Fitting a nanobody to an LXG domain-containing protein

A protein surface that mixes helices, strands and loops poses a chemical problem: a binder must cover nonpolar groups while finding partners for the polar groups it cuts off from water. Here the surface belongs to an LXG domain-containing protein from Lysinibacillus, and the binder is a nanobody. All structures and binding outcomes are computed estimates, not measurements.

The target sequence is: MYSIANFKILVDKQAEIDKIYQQCTHIIESTVTPKLQAEVDRLLKLIEDKLSKQGFTVTKTSTGLIANYQEATINVDKHSKNLEEWFYINLNSYAKDQVGIVLDMSPIMMPRISNQLDGYTDIIEQMTDTLKQAKSLQKACTNPTFIYKTQGNKVFQSAQDVVDYYFQA

The starting nanobody is: EVQLVESGGGLVQPGGSLRLSCAASGFDFGDYQMSWVRQAPGKGLEWIGRIFFFGYSDYNPSLQSLVTISRDNSKNTLYLQMNSLRAEDTATYYCARDGKKGTDELEYWGQGTTVTVSS

A model of the two together, with the target as the first chain:
């Protein structure tokens, strides 16, 4: 259904979506990115402190840390994802895993994979869903909190929980 | 005209890694969100994830720990990094762009690049 009223709705929704995403760009740079870096620093510091107390010699690297105790080596090595920070954790050949620091937000709406687009009414519904997702993202970015995920989908709420999971005394 | 061309597919052993590229032309790449989608033989389309023009990305929860999407707007190129690959990751991988900025409908597709995970 194509009408001037529907056309105005599309234009208004597109403008609102554009505005929210532009605001998200600013919020991400000013708030999310610095707080994510602070979570990275906190995690690495906690790992260093824990392993040092357990007798490891800890050496900082440009991408994380290496800890040595006799022939044992623990390697914690950063590899970045978009607005996420992931680390490989290797204990010689005994264990390999990944842990990621990820923005805590509501589950996302997956896009439609469709062979057909039906008129403006269907597009209005799609843009309404996009606007809802944009508002959810904006809310999550405005007061960001982070969760910690392992490769096996275990989730923790703090850096200390990650340390306790990987490096129990 | 909108053109998307995937590359980097091939044969990889289980546990291996692979990086796919998608070269974009015919539109202002930096203004659009982009998606990766795959289709395993005999299966339907599976959305992998997307990256917004401002750098935020989100992923199909079942694949989140295995994949990373990135973009280089100066090269008009979209990337998919895949790690710890398994036989079930064998598929044709497509990059896709929405039909309008900010919509979630994938309208423009590349030809695909095939990834085979086999020992």
């Amino acid at each position: 259904m194509y009408s001037i009223a529907n056309f105005k709705i599309l234009v208004d929704k597109q403008a609102e979506i554009d505005k929210i995403y532009q605001q998200c760009t600013h919020i991400i740079e000013s708030t999310v990115t610095p707080k994510l870096q602070a979570e990275v620093d906190r995690l690495l510091k906690l790992i260093e402190d824990k392993l040092s107390k357990q007798g490891f010699t800890v050496t900082k690297t440009s991408t994380g840390l290496i800890a040595n105790y006799q022939e044992a080596t623990i390697n914690v090595d950063k590899h970045s994802k978009n607005l996420e920070e992931w680390f490989y954790i290797n204990l010689n050949s005994y264990a390999k895993d990944q842990v990621g620091i990820v923005l805590d937000m509501s589950p996302i709406m997956m896009p439609r994979i469709s062979n057909q687009l039906d008129g403006y009414t269907d597009i209005i519904e799609q843009m309404t869903d996009t606007l809802k997702q944009a508002k959810s993202l904006q809310k999550a970015c405005t007061n960001p909190t982070f969760i910690y995920k392992t490769q096996g989908n275990k989730v923790f709420q703090s850096a200390q929980d990650v340390v306790d999971y990987y490096f129990q005394a | 005209e909108v053109q998307l061309v995937e590359s980097g597919g091939g044969l990889v052993q289980p546990g291996g890694s692979l990086r796919l590229s998608c070269a974009a032309s015919g539109f202002d790449f930096g203004d659009y969100q982009m998606s990766w989608v795959r289709q395993a033989p005999g299966k339907g389309l599976e959305w992998i994830g997307r990256i917004f023009f401002f750098g935020y990305s989100d992923y199909n929860p079942s694949l989140q720990s295995l994949v990373t999407i990135s973009r280089d707007n100066s090269k008009n190129t979209l990337y998919l990094q895949m790690n710890s690959l398994r036989a079930e990751d064998t598929a044709t991988y497509y990059c896709a762009r929405d039909g309008k900025k900010g919509t979630d409908e994938l309208e423009y597709w590349g030809q695909g690049t095939t990834v085979t995970v086999s020992s």

Numbering is sequential along each chain, with no antibody scheme. The starting nanobody, which has no reliably modelled position on the target, is the first working design. Each step is made on the working design and compared with it.

What does S57A do in the binder's CDR2 loop? Predicted affinity increases. The nanobody now takes a defined position, with A57 against N82 in a target loop. Removing a hydroxyl may make this spot easier to bury, though there is no dependable earlier structure for comparison. S57A is carried forward.

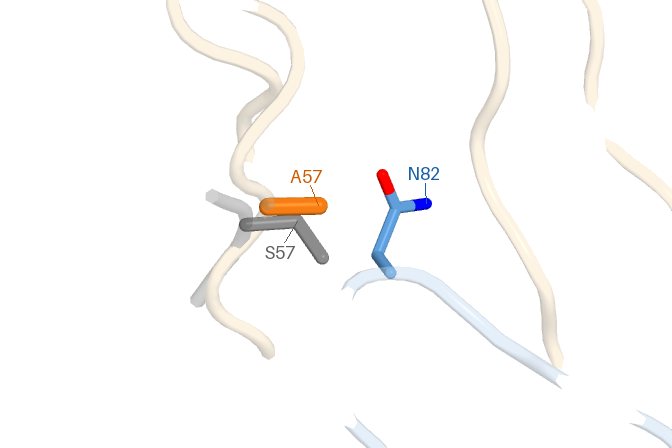
S57A beside target N82, with the old side chain gray, the new one orange and target residues blue. Only one of the repeated predictions is pictured each time, with dashes for its possible hydrogen bonds; the text follows the consensus of the predictions, so the two can differ.

How does K101F, in CDR3, fare? Predicted binding is weaker. The lysine grazes target Q14, I17, D18 and Y21, whereas the variant cannot be placed reliably. Losing a positive charge near D18 may matter in this arrangement. The working design keeps lysine.

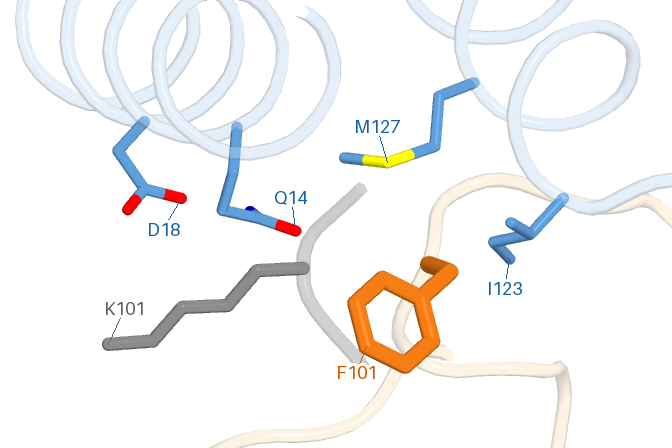
K101F overlaid on the earlier pose, near target Q14, D18, I123 and M127.

What about K101W? Predicted affinity decreases, and the lysine's light contacts again give way to an uncertain complex. Both aromatic replacements are rigid and uncharged, which suggests that a flexible, charged side chain suits the present arrangement better. The mutation is dropped.

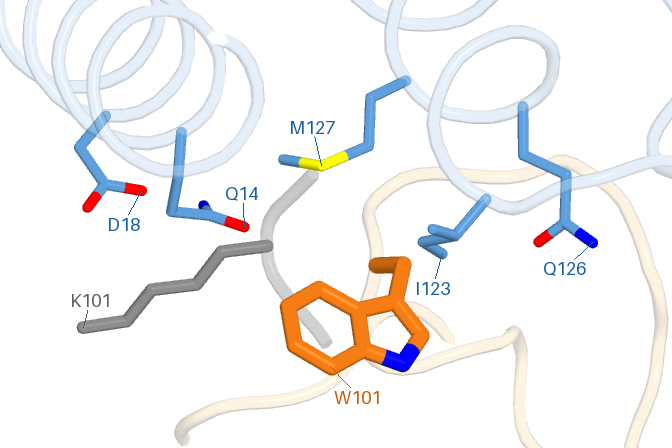
K101W overlaid on the earlier pose, near target Q14, D18, Q126 and M127.

What follows from D104N in CDR3? Predicted binding weakens. The aspartate rests against target P111 and makes both a backbone hydrogen bond and a salt bridge with R112. Asparagine, similar in shape but neutral, holds no consistent contact, and binder F53 also leaves target Y21. The charge probably helps anchor the loop, so D104 stays.

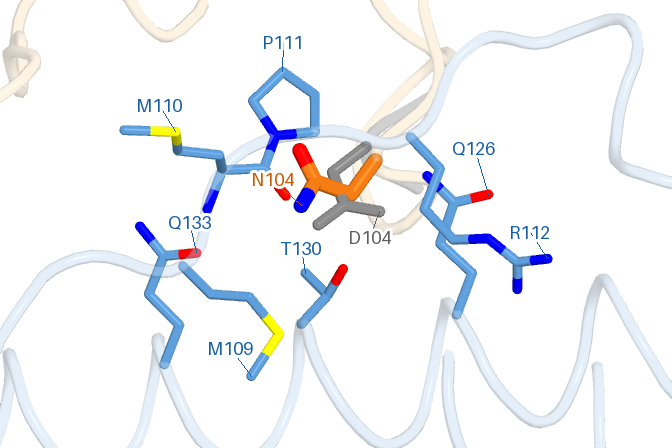
D104N with target residues including P111 and R112.

How does the binder respond to R50H+L106S? Predicted affinity decreases sharply. In CDR2, R50 donates a hydrogen bond to the backbone of target M109. In CDR3, L106 lies against target P111 and pairs its backbone with that of R112. The variant has no trustworthy placement and is discarded. Shorter reach at 50 or less nonpolar surface at 106 could be responsible.

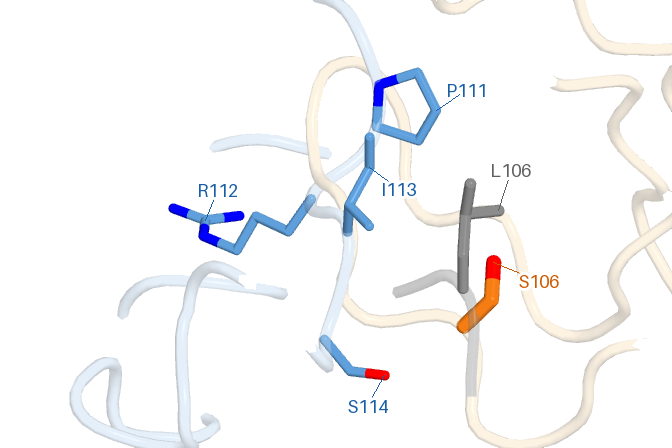
L106S overlaid on the earlier pose, beside target P111, R112, I113 and S114.

What is the effect of Y56H+D98V? Predicted binding is much weaker. Y56, in CDR2, meets target L83 and L137, while D98, in CDR3, only brushes P111. After mutation the binding position is unresolved. Histidine may be too polar for the leucines, but valine could also disturb CDR3. Neither is kept.

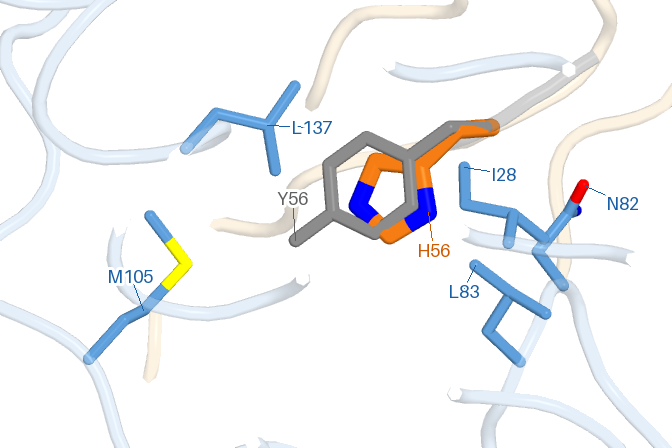
Y56H overlaid on the earlier pose, near target I28, L83, M105 and L137.

What happens with R50K+E105D, which preserves both charges? There is a large decrease in predicted affinity. The R50 bond to target M109 and the contact of CDR3 residue E105 with target S114 give way to an unreliable complex. Both replacements are shorter, so reach or hydrogen-bond geometry may matter at either position. The pair is set aside.

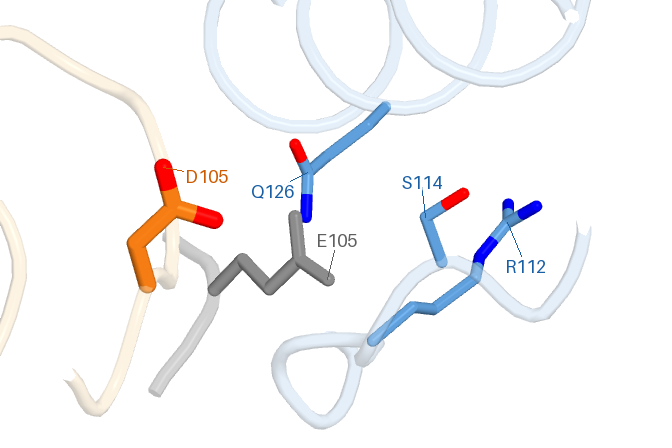
E105D near target R112, S114 and Q126.

Where does Y59F, in CDR2, lead? Predicted binding is weaker. Tyrosine leans on target K81 and hydrogen-bonds to N82, while the phenylalanine variant finds no settled position. Only the hydroxyl is removed, which points to its hydrogen bonding as useful. Y59 remains.

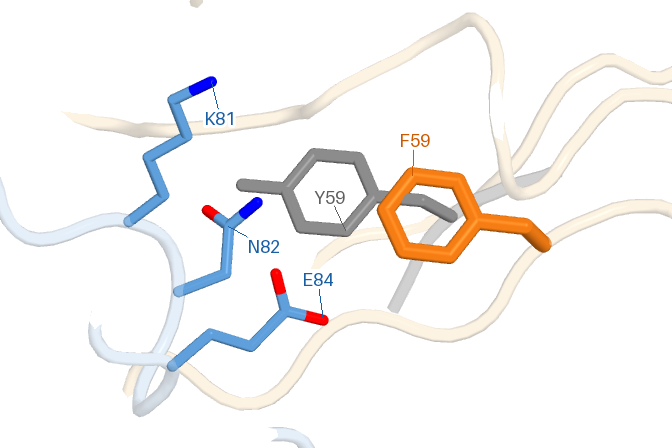
Y59F near target K81, N82 and E84.

And F53S, in the same loop? Predicted affinity decreases. F53 lies against Y21 on a target helix, and with serine the placement becomes uncertain. A small polar group presumably cannot replace the broad contact between aromatic side chains, so F53 is retained.

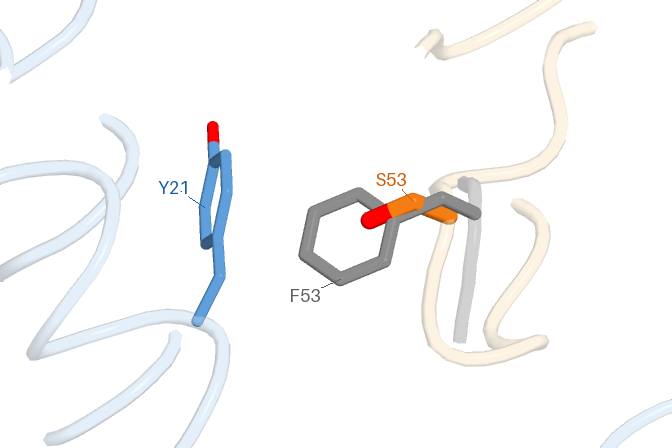
F53S beside target Y21.

What does Y56I do? Predicted binding is stronger. Isoleucine keeps the tyrosine's contacts with target L83 and L137 and adds I28, L103 and M105. A branched hydrocarbon seems to fit this nonpolar cluster better than a flat ring bearing a hydroxyl.

The interface adjusts elsewhere too. Binder W47, R50 and F52 gain contacts with target I113, Q133 and L137, respectively. Meanwhile the A57 contact and Y59 hydrogen bond with target N82 disappear, as does the backbone hydrogen bond between binder P61 and target K149. Y56I joins S57A in the working design.

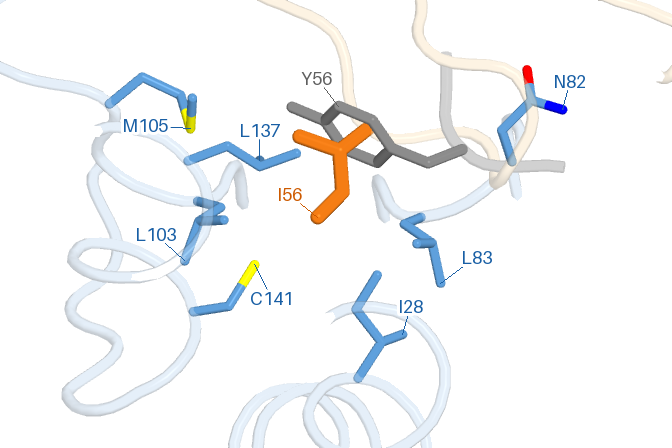
Y56I among target I28, L83, L103, M105 and L137.

What comes of D58E+K101F? Predicted affinity increases. In CDR2, D58 touches target M105 and I108. The longer glutamate keeps M105 and reaches Q133 with a hydrogen bond, while binder R50 loses its Q133 contact. Where K101 only skims target Q14 and D18, phenylalanine settles against F7, L10, V11, Q14, I123 and M127, a largely nonpolar helical patch suited to a ring.

K101F alone weakened predicted binding earlier, so its effect appears to depend on Y56I, D58E or both. This step cannot divide the credit between its mutations, and both are carried forward.

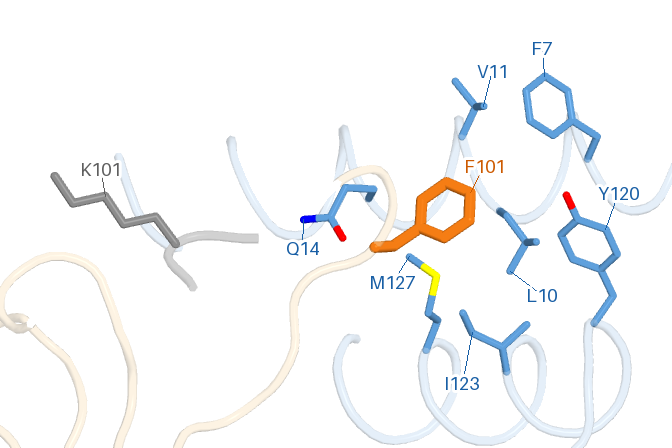
K101F near target F7, L10, V11, I123 and M127, with the old binder overlaid on the new pose.

How does Q33W+F53V turn out? Predicted binding is far weaker. Q33, in CDR1, has only a glancing contact with target Y21, while F53 covers Y21 and T25. The variant docks differently, with W33 hydrogen-bonding to target E84 and V53 touching it and forming a backbone hydrogen bond. Added bulk at 33 or the missing ring at 53 may disfavor the earlier arrangement. The pair is dropped.

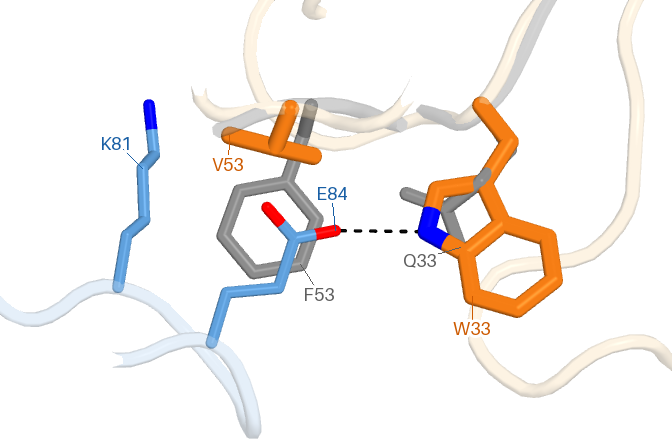
Q33W+F53V near target K81 and E84, with the old binder overlaid on the new pose.

What results from G55S+F101H? Predicted affinity decreases greatly. G55, in CDR2, sits just within reach of target N82 and L83, and F101 occupies the helical patch. The variant has no dependable binding position. Histidine may be too polar for the patch, or serine may strain a backbone shape that glycine allows. Neither mutation is adopted.

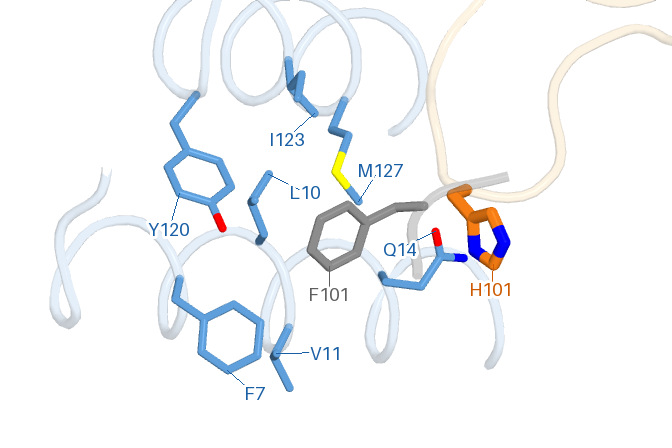
F101H among target F7, L10, V11, I123 and M127.

What does F52Y change in CDR2? Predicted binding is essentially unchanged. Phenylalanine contacts target Y21, Q133 and L137, and tyrosine retains Y21 and L137. The shared ring apparently does the work, with the hydroxyl merely tolerated. The working design keeps F52.

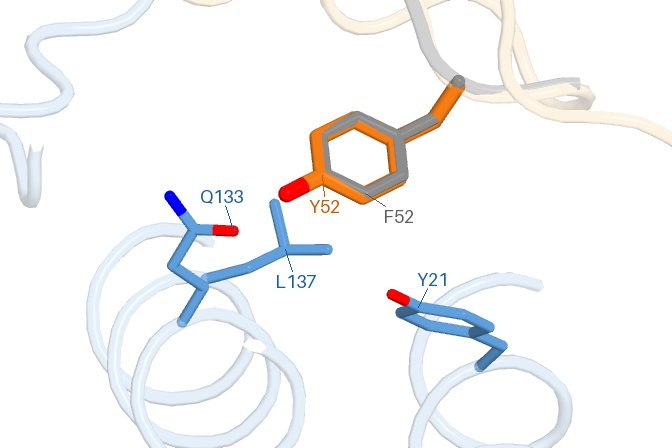
F52Y beside target Y21, Q133 and L137.

How does F53L compare? Predicted affinity decreases. Leucine still meets target Y21 but loses T25. Binder Q33 gains hydrogen bonds to target Y21 and Q133, binder E58 trades Q133 for I108, and binder I51 leaves N82. Taken with the serine result, this suggests that position 53 needs the ring's size and shape as well as its nonpolar character. F53 stays.

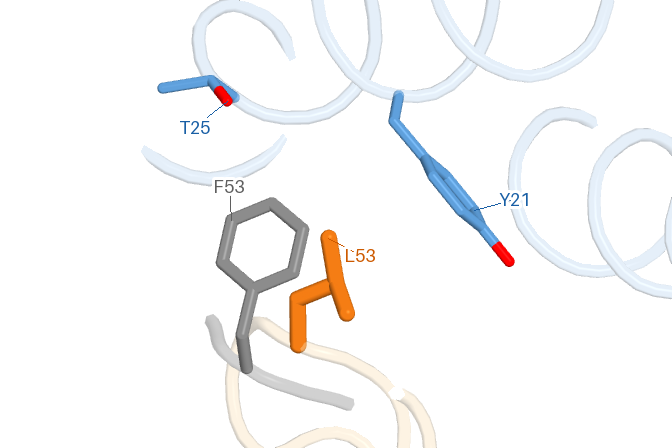
F53L beside target Y21 and T25.

What is the effect of F52R? Predicted binding is much weaker. The nanobody takes a different position, with arginine against target E84 and V102 instead of Y21, Q133 and L137. Since tyrosine is tolerated, the likely trouble is replacing a ring with a flexible, charged chain in a partly nonpolar site. The mutation is rejected.

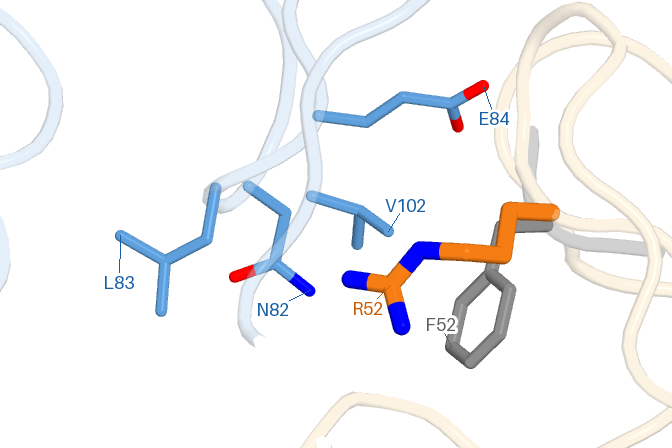
F52R near target E84 and V102, with the old binder overlaid on the new pose.

The best design carries Y56I+S57A+D58E+K101F. Its predicted binding is far stronger than that of the start, although the interface is modelled with only moderate confidence.

Its sequence is: EVQLVESGGGLVQPGGSLRLSCAASGFDFGDYQMSWVRQAPGKGLEWIGRIFFFGIAEYNPSLQSLVTISRDNSKNTLYLQMNSLRAEDTATYYCARDGKFGTDELEYWGQGTTVTVSS

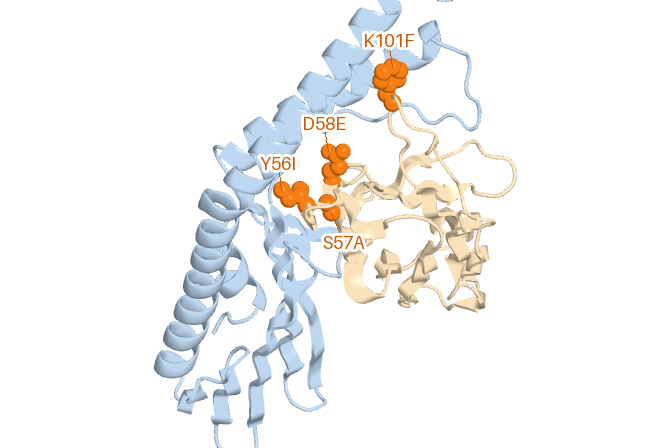
The final complex, with the target pale blue, the binder pale orange and the mutated side chains as orange spheres.

For this target, the predictions favor a nonpolar CDR2 face: aromatic rings at binder positions 52, 53 and 54 around target Y21, and isoleucine at 56 against target I28, L83, L103, M105 and L137. They prefer alanine to serine at 57. With I56 and E58 present, they favor phenylalanine at 101 on the helical patch around target F7 and M127.

Polar contacts accompany these, with binder E58 hydrogen-bonding to target Q133 and binder Y59 to target E84. The framework also takes part, though no step tests it: binder W47 lies along the target loop from I108 to I113, and binder Q64 and V67 make backbone hydrogen bonds with target K149.

The predictions argue against removing the ring at 53, placing arginine at 52 or, at least in the earlier arrangement, losing the hydroxyl at 59 or the charge at 104. Replacing R50 or putting histidine at 56 or 101 also looks unfavorable, but that evidence comes only from paired mutations.